# Shaping a minibinder for a heavy metal-binding domain-containing protein

The target is a heavy metal-binding domain-containing protein from Betaproteobacteria, and the sequence used here may be a single domain of it. The site combines its largely hydrophobic N-terminal stretch, a helix with both greasy and positively charged side chains, and a neighbouring patch of strands.

Target: MLLITTPALPEGLVVKKAWSLVSVTQAIQISRKTVAQSLGGLFTGTNDRDEFKEALRDLAAKAPAQANAITGIQSSSTSQQFANGTFLYLTLIGTPVFYEERKE

Starting binder: SNITREEGVALIRQALADFLAEMEKLLEKFRGSGLDLEEIELNSEYAEEIAEARIREARQSDDPERVARRFRRFMASILSFYN

Co-folded model of the target and the binder:
Amino acid sequence: MLLITTPALPEGLVVKKAWSLVSVTQAIQISRKTVAQSLGGLFTGTNDRDEFKEALRDLAAKAPAQANAITGIQSSSTSQQFANGTFLYLTLIGTPVFYEERKE
Amino acid sequence: SNITREEGVALIRQALADFLAEMEKLLEKFRGSGLDLEEIELNSEYAEEIAEARIREARQSDDPERVARRFRRFMASILSFYN
């Protein structure tokens, strides 16, 4: 599935069908001590990338089976402090489409 | 032009290699950015999946050059988003 942050597809690709937007929200527990102890190797700067990548895959999984792209992907995040820890909430939204290559 | 099915597969593999090389340059350019890096990586994985499908198609095609040309055009279309 092609994943794009802008509403338009690149030149040469034509939207044939679009669906209602899809969304996912992922809760990420933030703990400096827990991250250092549990994810030592991942703390080398890959941890946040893995979580964003998983969220993009989850967003793609919500698209209709006929869709081959999601356009206009936007992200937002907020943090909330609870008795059991601080959580980052990552939300992704996007518009599923079916595109074809332009005939010429 | 007449090319063999094997030559058509080689053209598809080269187009993918050229595309992945450009995507690596984009990753270097956007190092430290969040969503754009993951988008580039996942779209690169998608391009590899499409390349596998086009290789299978070229191996069964009477016109493997056309299959390879379509795939190269598709790679160029995706790259144009980042330029």
């Amino acid at each position: 599935m092609l994943l794009i942050t802008t509403p338009a597809l690149p030149e040469g690709l034509v939207v044939k069908k679009a669906w209602s937007l899809v969304s996912v929200t992922q809760a990420i527990q933030i703990s400096r001590k827990t991250v250092a102890q549990s994810l030592g190797g991942l703390f080398t700067g890959t941890n946040d990338r893995d979580e964003f990548k998983e969220a993009l895959r989850d967003l793609a999984a919500k698209a209709p089976a006929q869709a081959n792209a999601i356009t206009g992907i936007q992200s937002s995040s907020t943090s909330q402090q609870f008795a059991n820890g601080t959580f980052l909430y990552l939300t992704l939204i996007g518009t599923p489409v079916f595109y074809e290559e332009r005939k010429e | 032009s007449n090319i063999t099915r094997e030559e058509g597969v080689a053209l598809i593999r080269q187009a993918l290699a050229d595309f992945l090389a450009e995507m690596e340059k984009l990753l270097e350019k956007f190092r430290g950015s969040g969503l754009d890096l993951e988008e580039i990586e996942l779209n690169s994985e998608y391009a590899e999946e499409i390349a596998e499908a086009r290789i299978r198609e070229a191996r069964q095609s009477d016109d493997p050059e056309r299959v390879a040309r379509r795939f190269r055009r598709f790679m160029a279309s995706i790259l144009s988003f980042y330029n």

The binder has 83 residues. Its helix 2 lies against the target's N-terminus and the target helix carrying R49, F52, K53, L56 and R57. Its helix 3 covers the target's strand residues L13, Y99 and E101, along with more of the N-terminal loop.

All structures and binding outcomes here are computational predictions, with no laboratory measurement behind them. Each mutant is made from, and compared with, the best design so far, called the parent.

## 1. F74V

F74V is expected to hurt. In the parent, F74 on binder helix 3 rests against the target's L13, Y99 and E101. With valine, the binder has no reliable placement on the target, possibly because the short, branched side chain cannot cover the same patch.

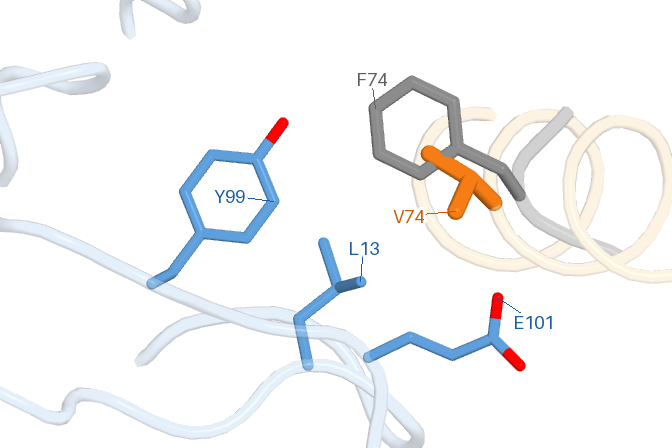
F74V beside target L13, Y99 and E101, with the old side chain in gray, the new one in orange and target residues in blue. The close-ups each come from a single predicted structure, whose polar contacts are dashed; the text counts only contacts that most of the models share.

## 2. L37Y+E39W

The modelled interface deteriorates with L37Y+E39W. On the parent's helix 2, L37 only grazes target R49, while E39 lies against target L3 and hydrogen bonds to the backbone of T5. The mutant's position is uncertain. The bulky rings may be hard to accommodate, but neither can be blamed individually.

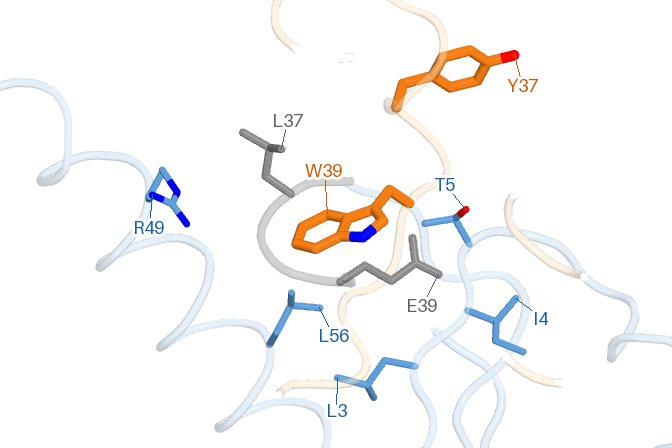
L37Y+E39W laid onto the parent's pose, with target L3, I4, T5, R49 and L56.

## 3. R70Y

With R70Y, the modelled interface deteriorates. R70, on binder helix 3, forms a salt bridge with target E101. Tyrosine has no positive charge to offer that carboxylate, a plausible reason why no dependable complex emerges.

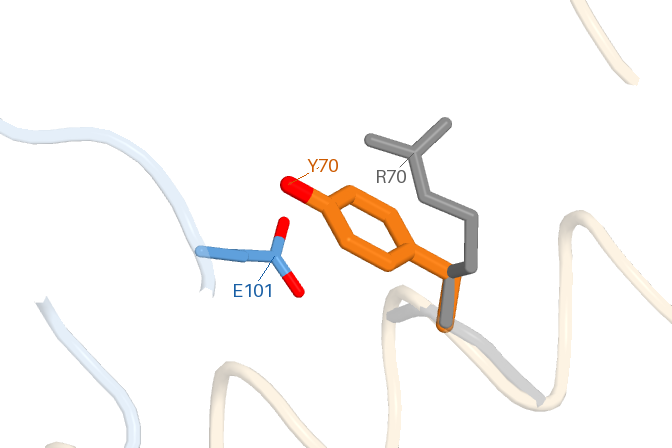
R70Y superimposed on the parent's pose, next to target E101.

## 4. Y46N+R70E

Together, Y46N+R70E are expected to hurt. The parent's Y46, on helix 2, nestles against target M1 and L2 and hydrogen bonds to Y99. Asparagine gives up the ring, and glutamate at binder position 70 would face the like charge of target E101. Either could explain the mutant's poorly defined docking.

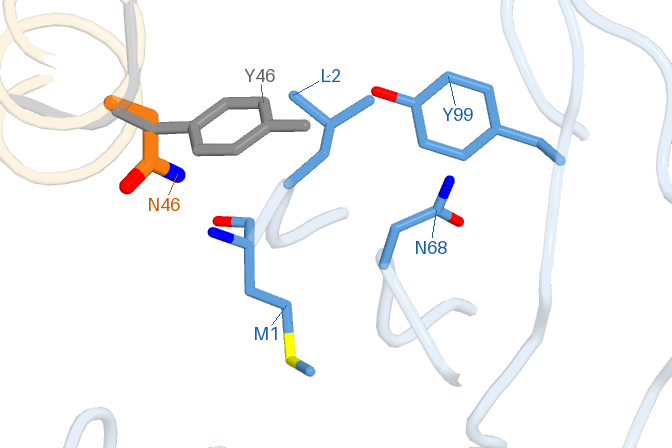
Y46N from the double mutant, laid onto the parent's pose near target M1, L2, N68 and Y99.

## 5. Y46F

The modelled interface deteriorates under Y46F. Phenylalanine keeps a ring that could meet target M1 and L2 but lacks the hydroxyl that bonds to Y99. This suggests the hydroxyl matters, although the mutant's placement is too doubtful for its contacts to be read.

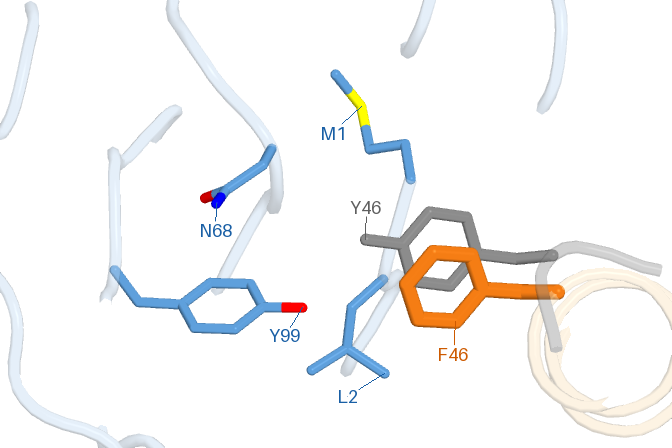
Y46F with target M1, L2, N68 and Y99.

## 6. R70S

R70S is expected to hurt, and it leaves the binder without a clear position. Serine is polar but short and neutral, so it probably cannot replace arginine as a partner for target E101.

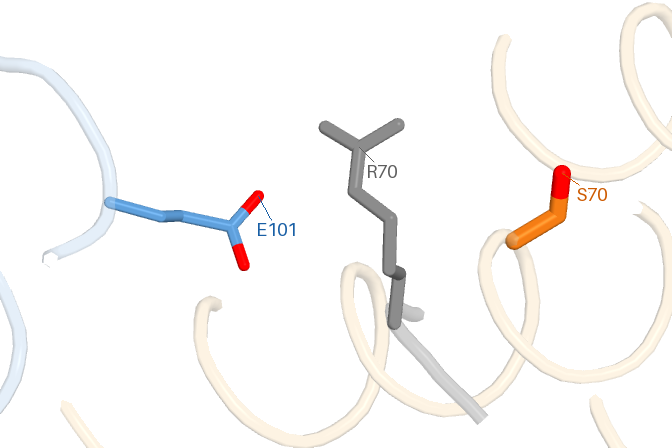
R70S overlaid on the parent's pose beside target E101.

## 7. E45Y

Introducing E45Y makes the modelled interface deteriorate. On binder helix 2, E45 forms salt bridges with target K53 and R57. Tyrosine removes the negative charge facing this basic patch and adds bulk, and either effect may be why the complex becomes uncertain.

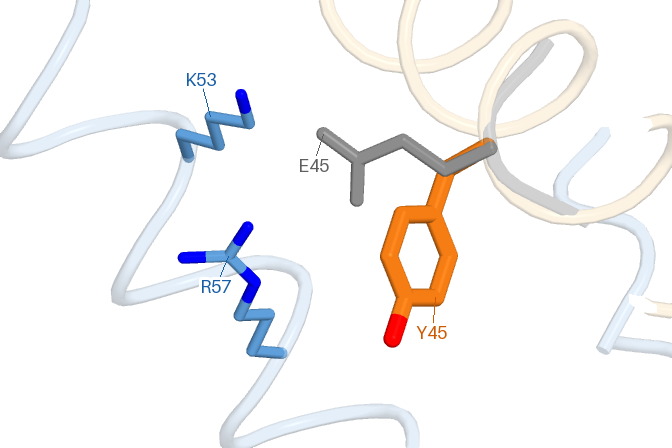
E45Y placed on the parent's pose, with target K53 and R57.

## 8. R70L

The substitution R70L is expected to hurt. Leucine suits a helix but cannot form a salt bridge with target E101, and no trustworthy arrangement results. Aromatic, small polar and aliphatic replacements all fall short here, pointing to arginine's charge and reach as the useful features.

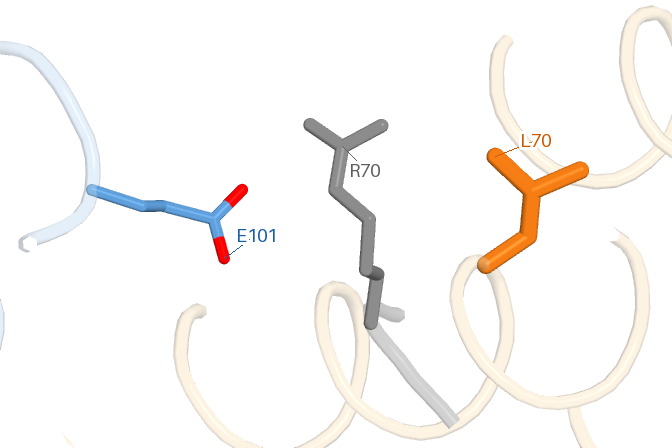
R70L and target E101, with the mutant laid onto the parent's pose.

## 9. S77K

S77K causes the modelled interface to deteriorate. On binder helix 3, S77 touches target L13 and hydrogen bonds to the backbone of E11. Lysine may be too long for such a close approach to the target's main chain, though there is no firm model of the mutant complex to confirm it.

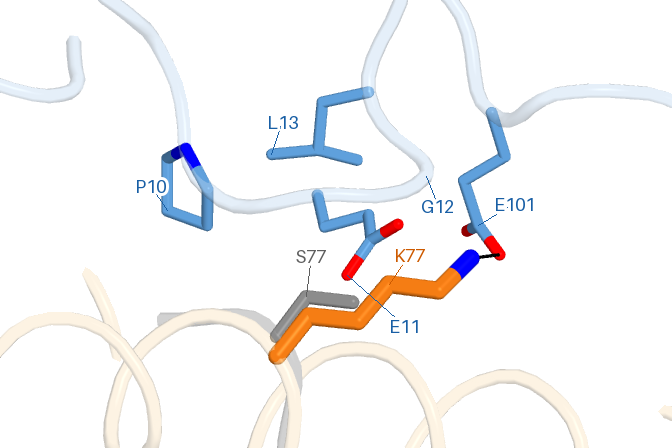
S77K among target P10, E11, G12, L13 and E101.

## 10. Y46F+F74I

The combination Y46F+F74I is expected to hurt. Both binder positions contact target Y99 in the parent, and the mutant cannot be placed with certainty. Since Y46F is unfavorable by itself, the contribution of isoleucine remains unknown.

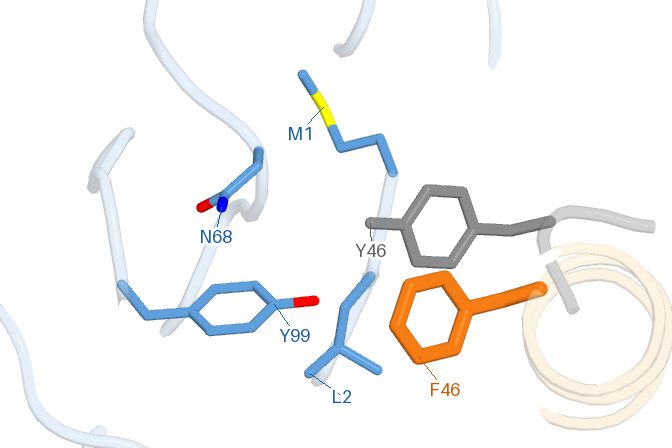
Y46F from the double mutant, with target M1, L2, N68 and Y99.

## 11. Y46N

With Y46N alone, the modelled interface deteriorates, so this substitution is costly even without R70E. The docking is again unresolved. Asparagine can form hydrogen bonds, but it probably lacks the length to reach target Y99 and the surface to cover M1 and L2. The starting binder remains the parent.

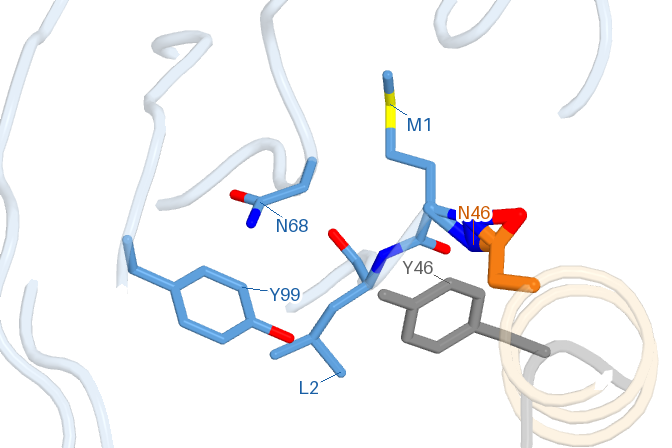
Y46N near target M1, L2, N68 and Y99.

## 12. E38A

E38A is expected to help a great deal. On binder helix 2, E38 lies against target R49, F52 and K53 and makes a salt bridge with R49. Alanine gives up R49 but stays in contact with F52 and K53. Nearby, binder L35 gains packing against target F52, and binder E41 against target K53.

A likely reading is that glutamate is too large and polar beside the ring of F52, and that a methyl group lets the helices fit together more snugly. A salt bridge can cost more than it returns, especially as binder E41 already pairs with target R49. The E38A mutant becomes the parent.

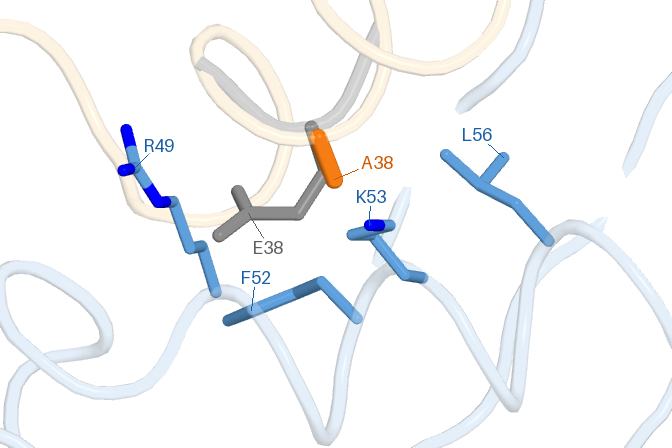
E38A facing target R49, F52, K53 and L56.

## 13. Y46F

When Y46F is made in the parent carrying A38, the modelled interface deteriorates sharply. This time the contacts can be read: F46 still sits against target M1 and L2, but the hydrogen bond to Y99 is gone, and binder N43 loses its packing on target L3. The hydroxyl appears to help hold this part of helix 2 in place. Y46 stays.

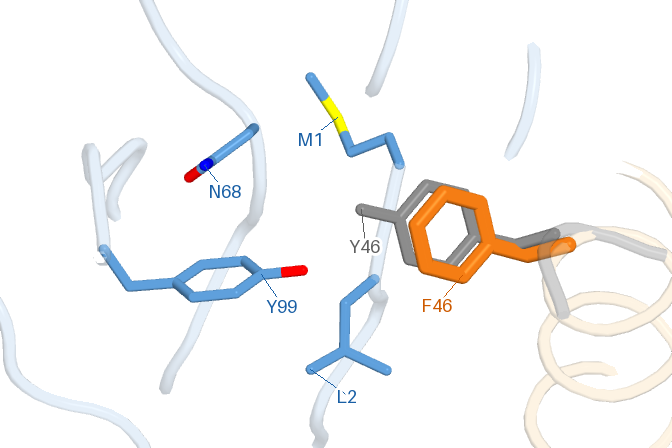
Y46F alongside target M1, L2, N68 and Y99.

## 14. A38G

A38G is expected to hurt badly, and the binder no longer has a well-defined position. Glycine removes the methyl group that meets target F52 and K53, and its flexibility tends to destabilize helices. Taken with the glutamate result, this suggests that position 38 needs a small side chain that still supplies some packing and helical support.

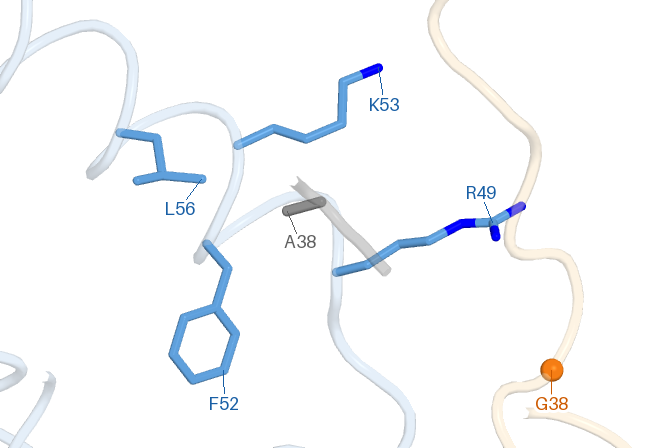
A38G laid onto the parent's pose, with target R49, F52, K53 and L56.

## 15. F81Y

The modelled interface improves with F81Y. Near the end of binder helix 3, F81 rests on target I4, T6 and P10. Tyrosine keeps those contacts and adds hydrogen bonds to target T5, including to its backbone. Loops often leave polar groups available to a partner, which may be why a hydroxyl suits this spot. The parent now carries E38A+F81Y.

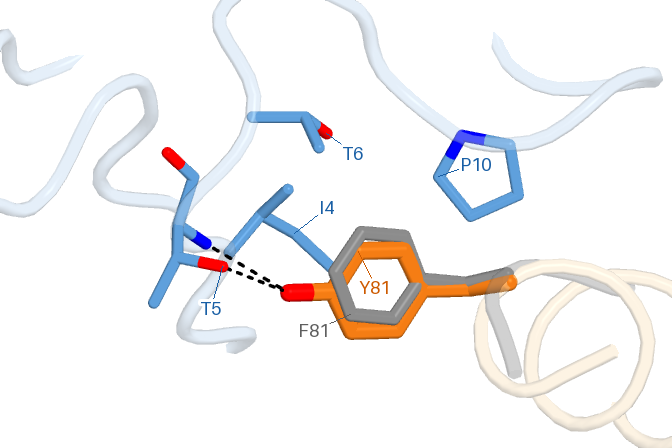
F81Y beside target I4, T5, T6 and P10.

## 16. D36M

D36M leaves the modelled interface about level with the parent's. On binder helix 2, D36 has no consistent contact with the target, and methionine only brushes target T5. Binder L35 also loses a contact it makes in the parent with target I73, at no evident net cost. The substitution is not kept.

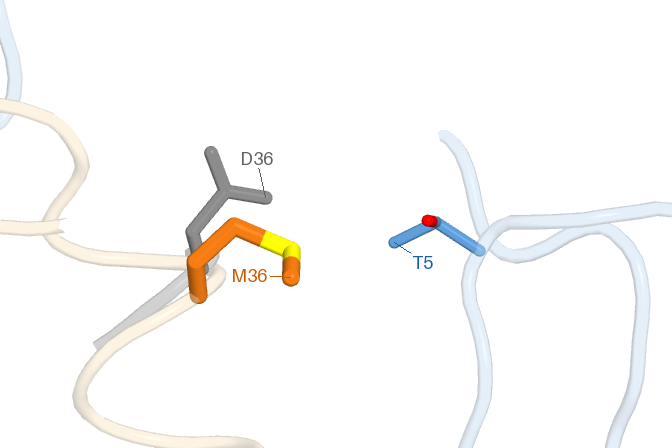
D36M near target T5.

## 17. Y81T

Y81T is expected to make little difference. Threonine retains only the contact with target I4, giving up the packing on T6 and P10 and the hydrogen bonds to T5. Meanwhile, binder E39 gains packing against target I4.

The contacts do not readily explain why so much can be lost so cheaply. Threonine and tyrosine share a hydroxyl that phenylalanine lacks, but neither the ring nor the bonds to T5 seem essential. The parent keeps Y81.

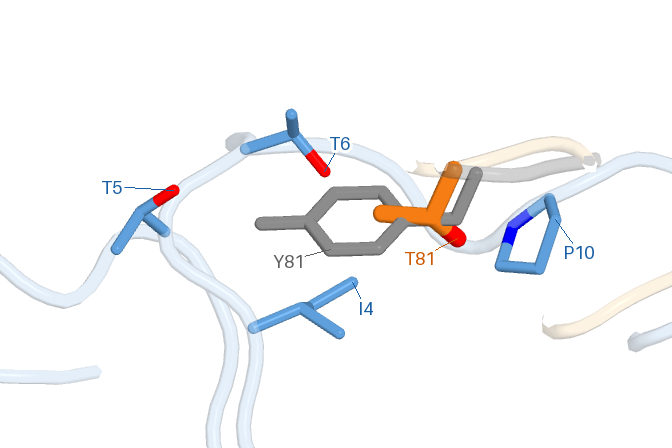
Y81T with target I4, T5, T6 and P10.

## 18. D36M+E39I

D36M+E39I is expected to help. M36 again just brushes target T5. In this parent, E39 makes only glancing contact with target L3, I4, T5 and L56, and isoleucine is similarly light on L3, T5 and L56. Elsewhere, binder L35, N43 and Y81 lose their packing against target I73, L2 and P10, respectively.

These contacts do not account for the gain. D36M alone changes little in the same parent, which points to E39I, either by itself or in concert with methionine. Perhaps a hydrophobic side chain is more comfortable than a carboxylate near the target's leucines. Both substitutions are carried forward.

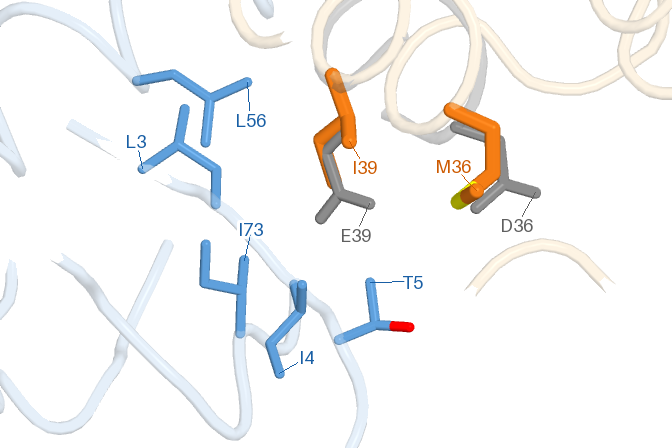
D36M+E39I with target L3, I4, T5, L56 and I73.

## The final design

The best design overall is D36M+E38A+E39I+F81Y, whose modelled interface is greatly improved over the start and is predicted with confidence.

Final binder: SNITREEGVALIRQALADFLAEMEKLLEKFRGSGLMLAIIELNSEYAEEIAEARIREARQSDDPERVARRFRRFMASILSYYN

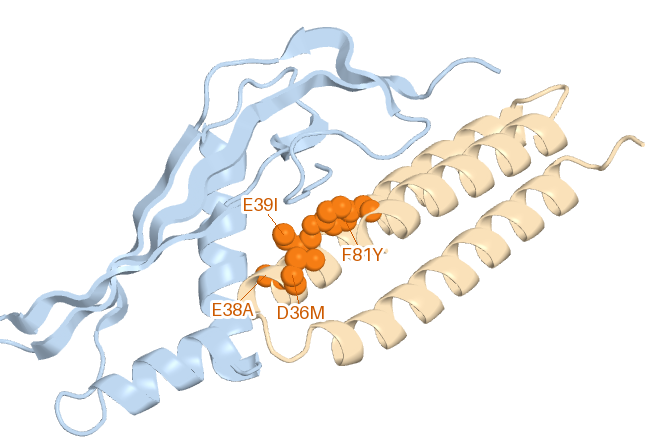
The whole final complex, with the target in pale blue, the binder in pale orange and side chains that differ from the start as orange spheres.

## What this target wants from a binder

Along the target helix, the predictions favor close hydrophobic packing flanked by acidic side chains. Binder L35, A38 and L42 cover the surface around target F52, K53 and L56, while binder E41 and E45 pair with the basic patch of target R49, K53 and R57. Position 38 is especially selective, with alanine far ahead of both glutamate and glycine.

At the target's N-terminus and strands, they favor tyrosine at binder position 46, whose ring meets target M1 and L2 while its hydroxyl reaches Y99. They also favor an aromatic ring at 74, arginine at 70 opposite target E101, and a small hydrogen-bonding serine at 77. In the final model, binder N43 bonds to the backbone of target L3, binder I78 rests on target L2 and binder R73 pairs with target E104, though no mutant tests these positions.

There is more freedom at binder position 81, where tyrosine beats phenylalanine and threonine does about as well as tyrosine, and at 36 and 39, where methionine and isoleucine together are favored over the acidic originals. The predictions argue against removing the hydroxyl at 46, neutralizing 45 or 70, shrinking 74 to valine, putting lysine at 77, or placing large aromatics at 37 and 39 together.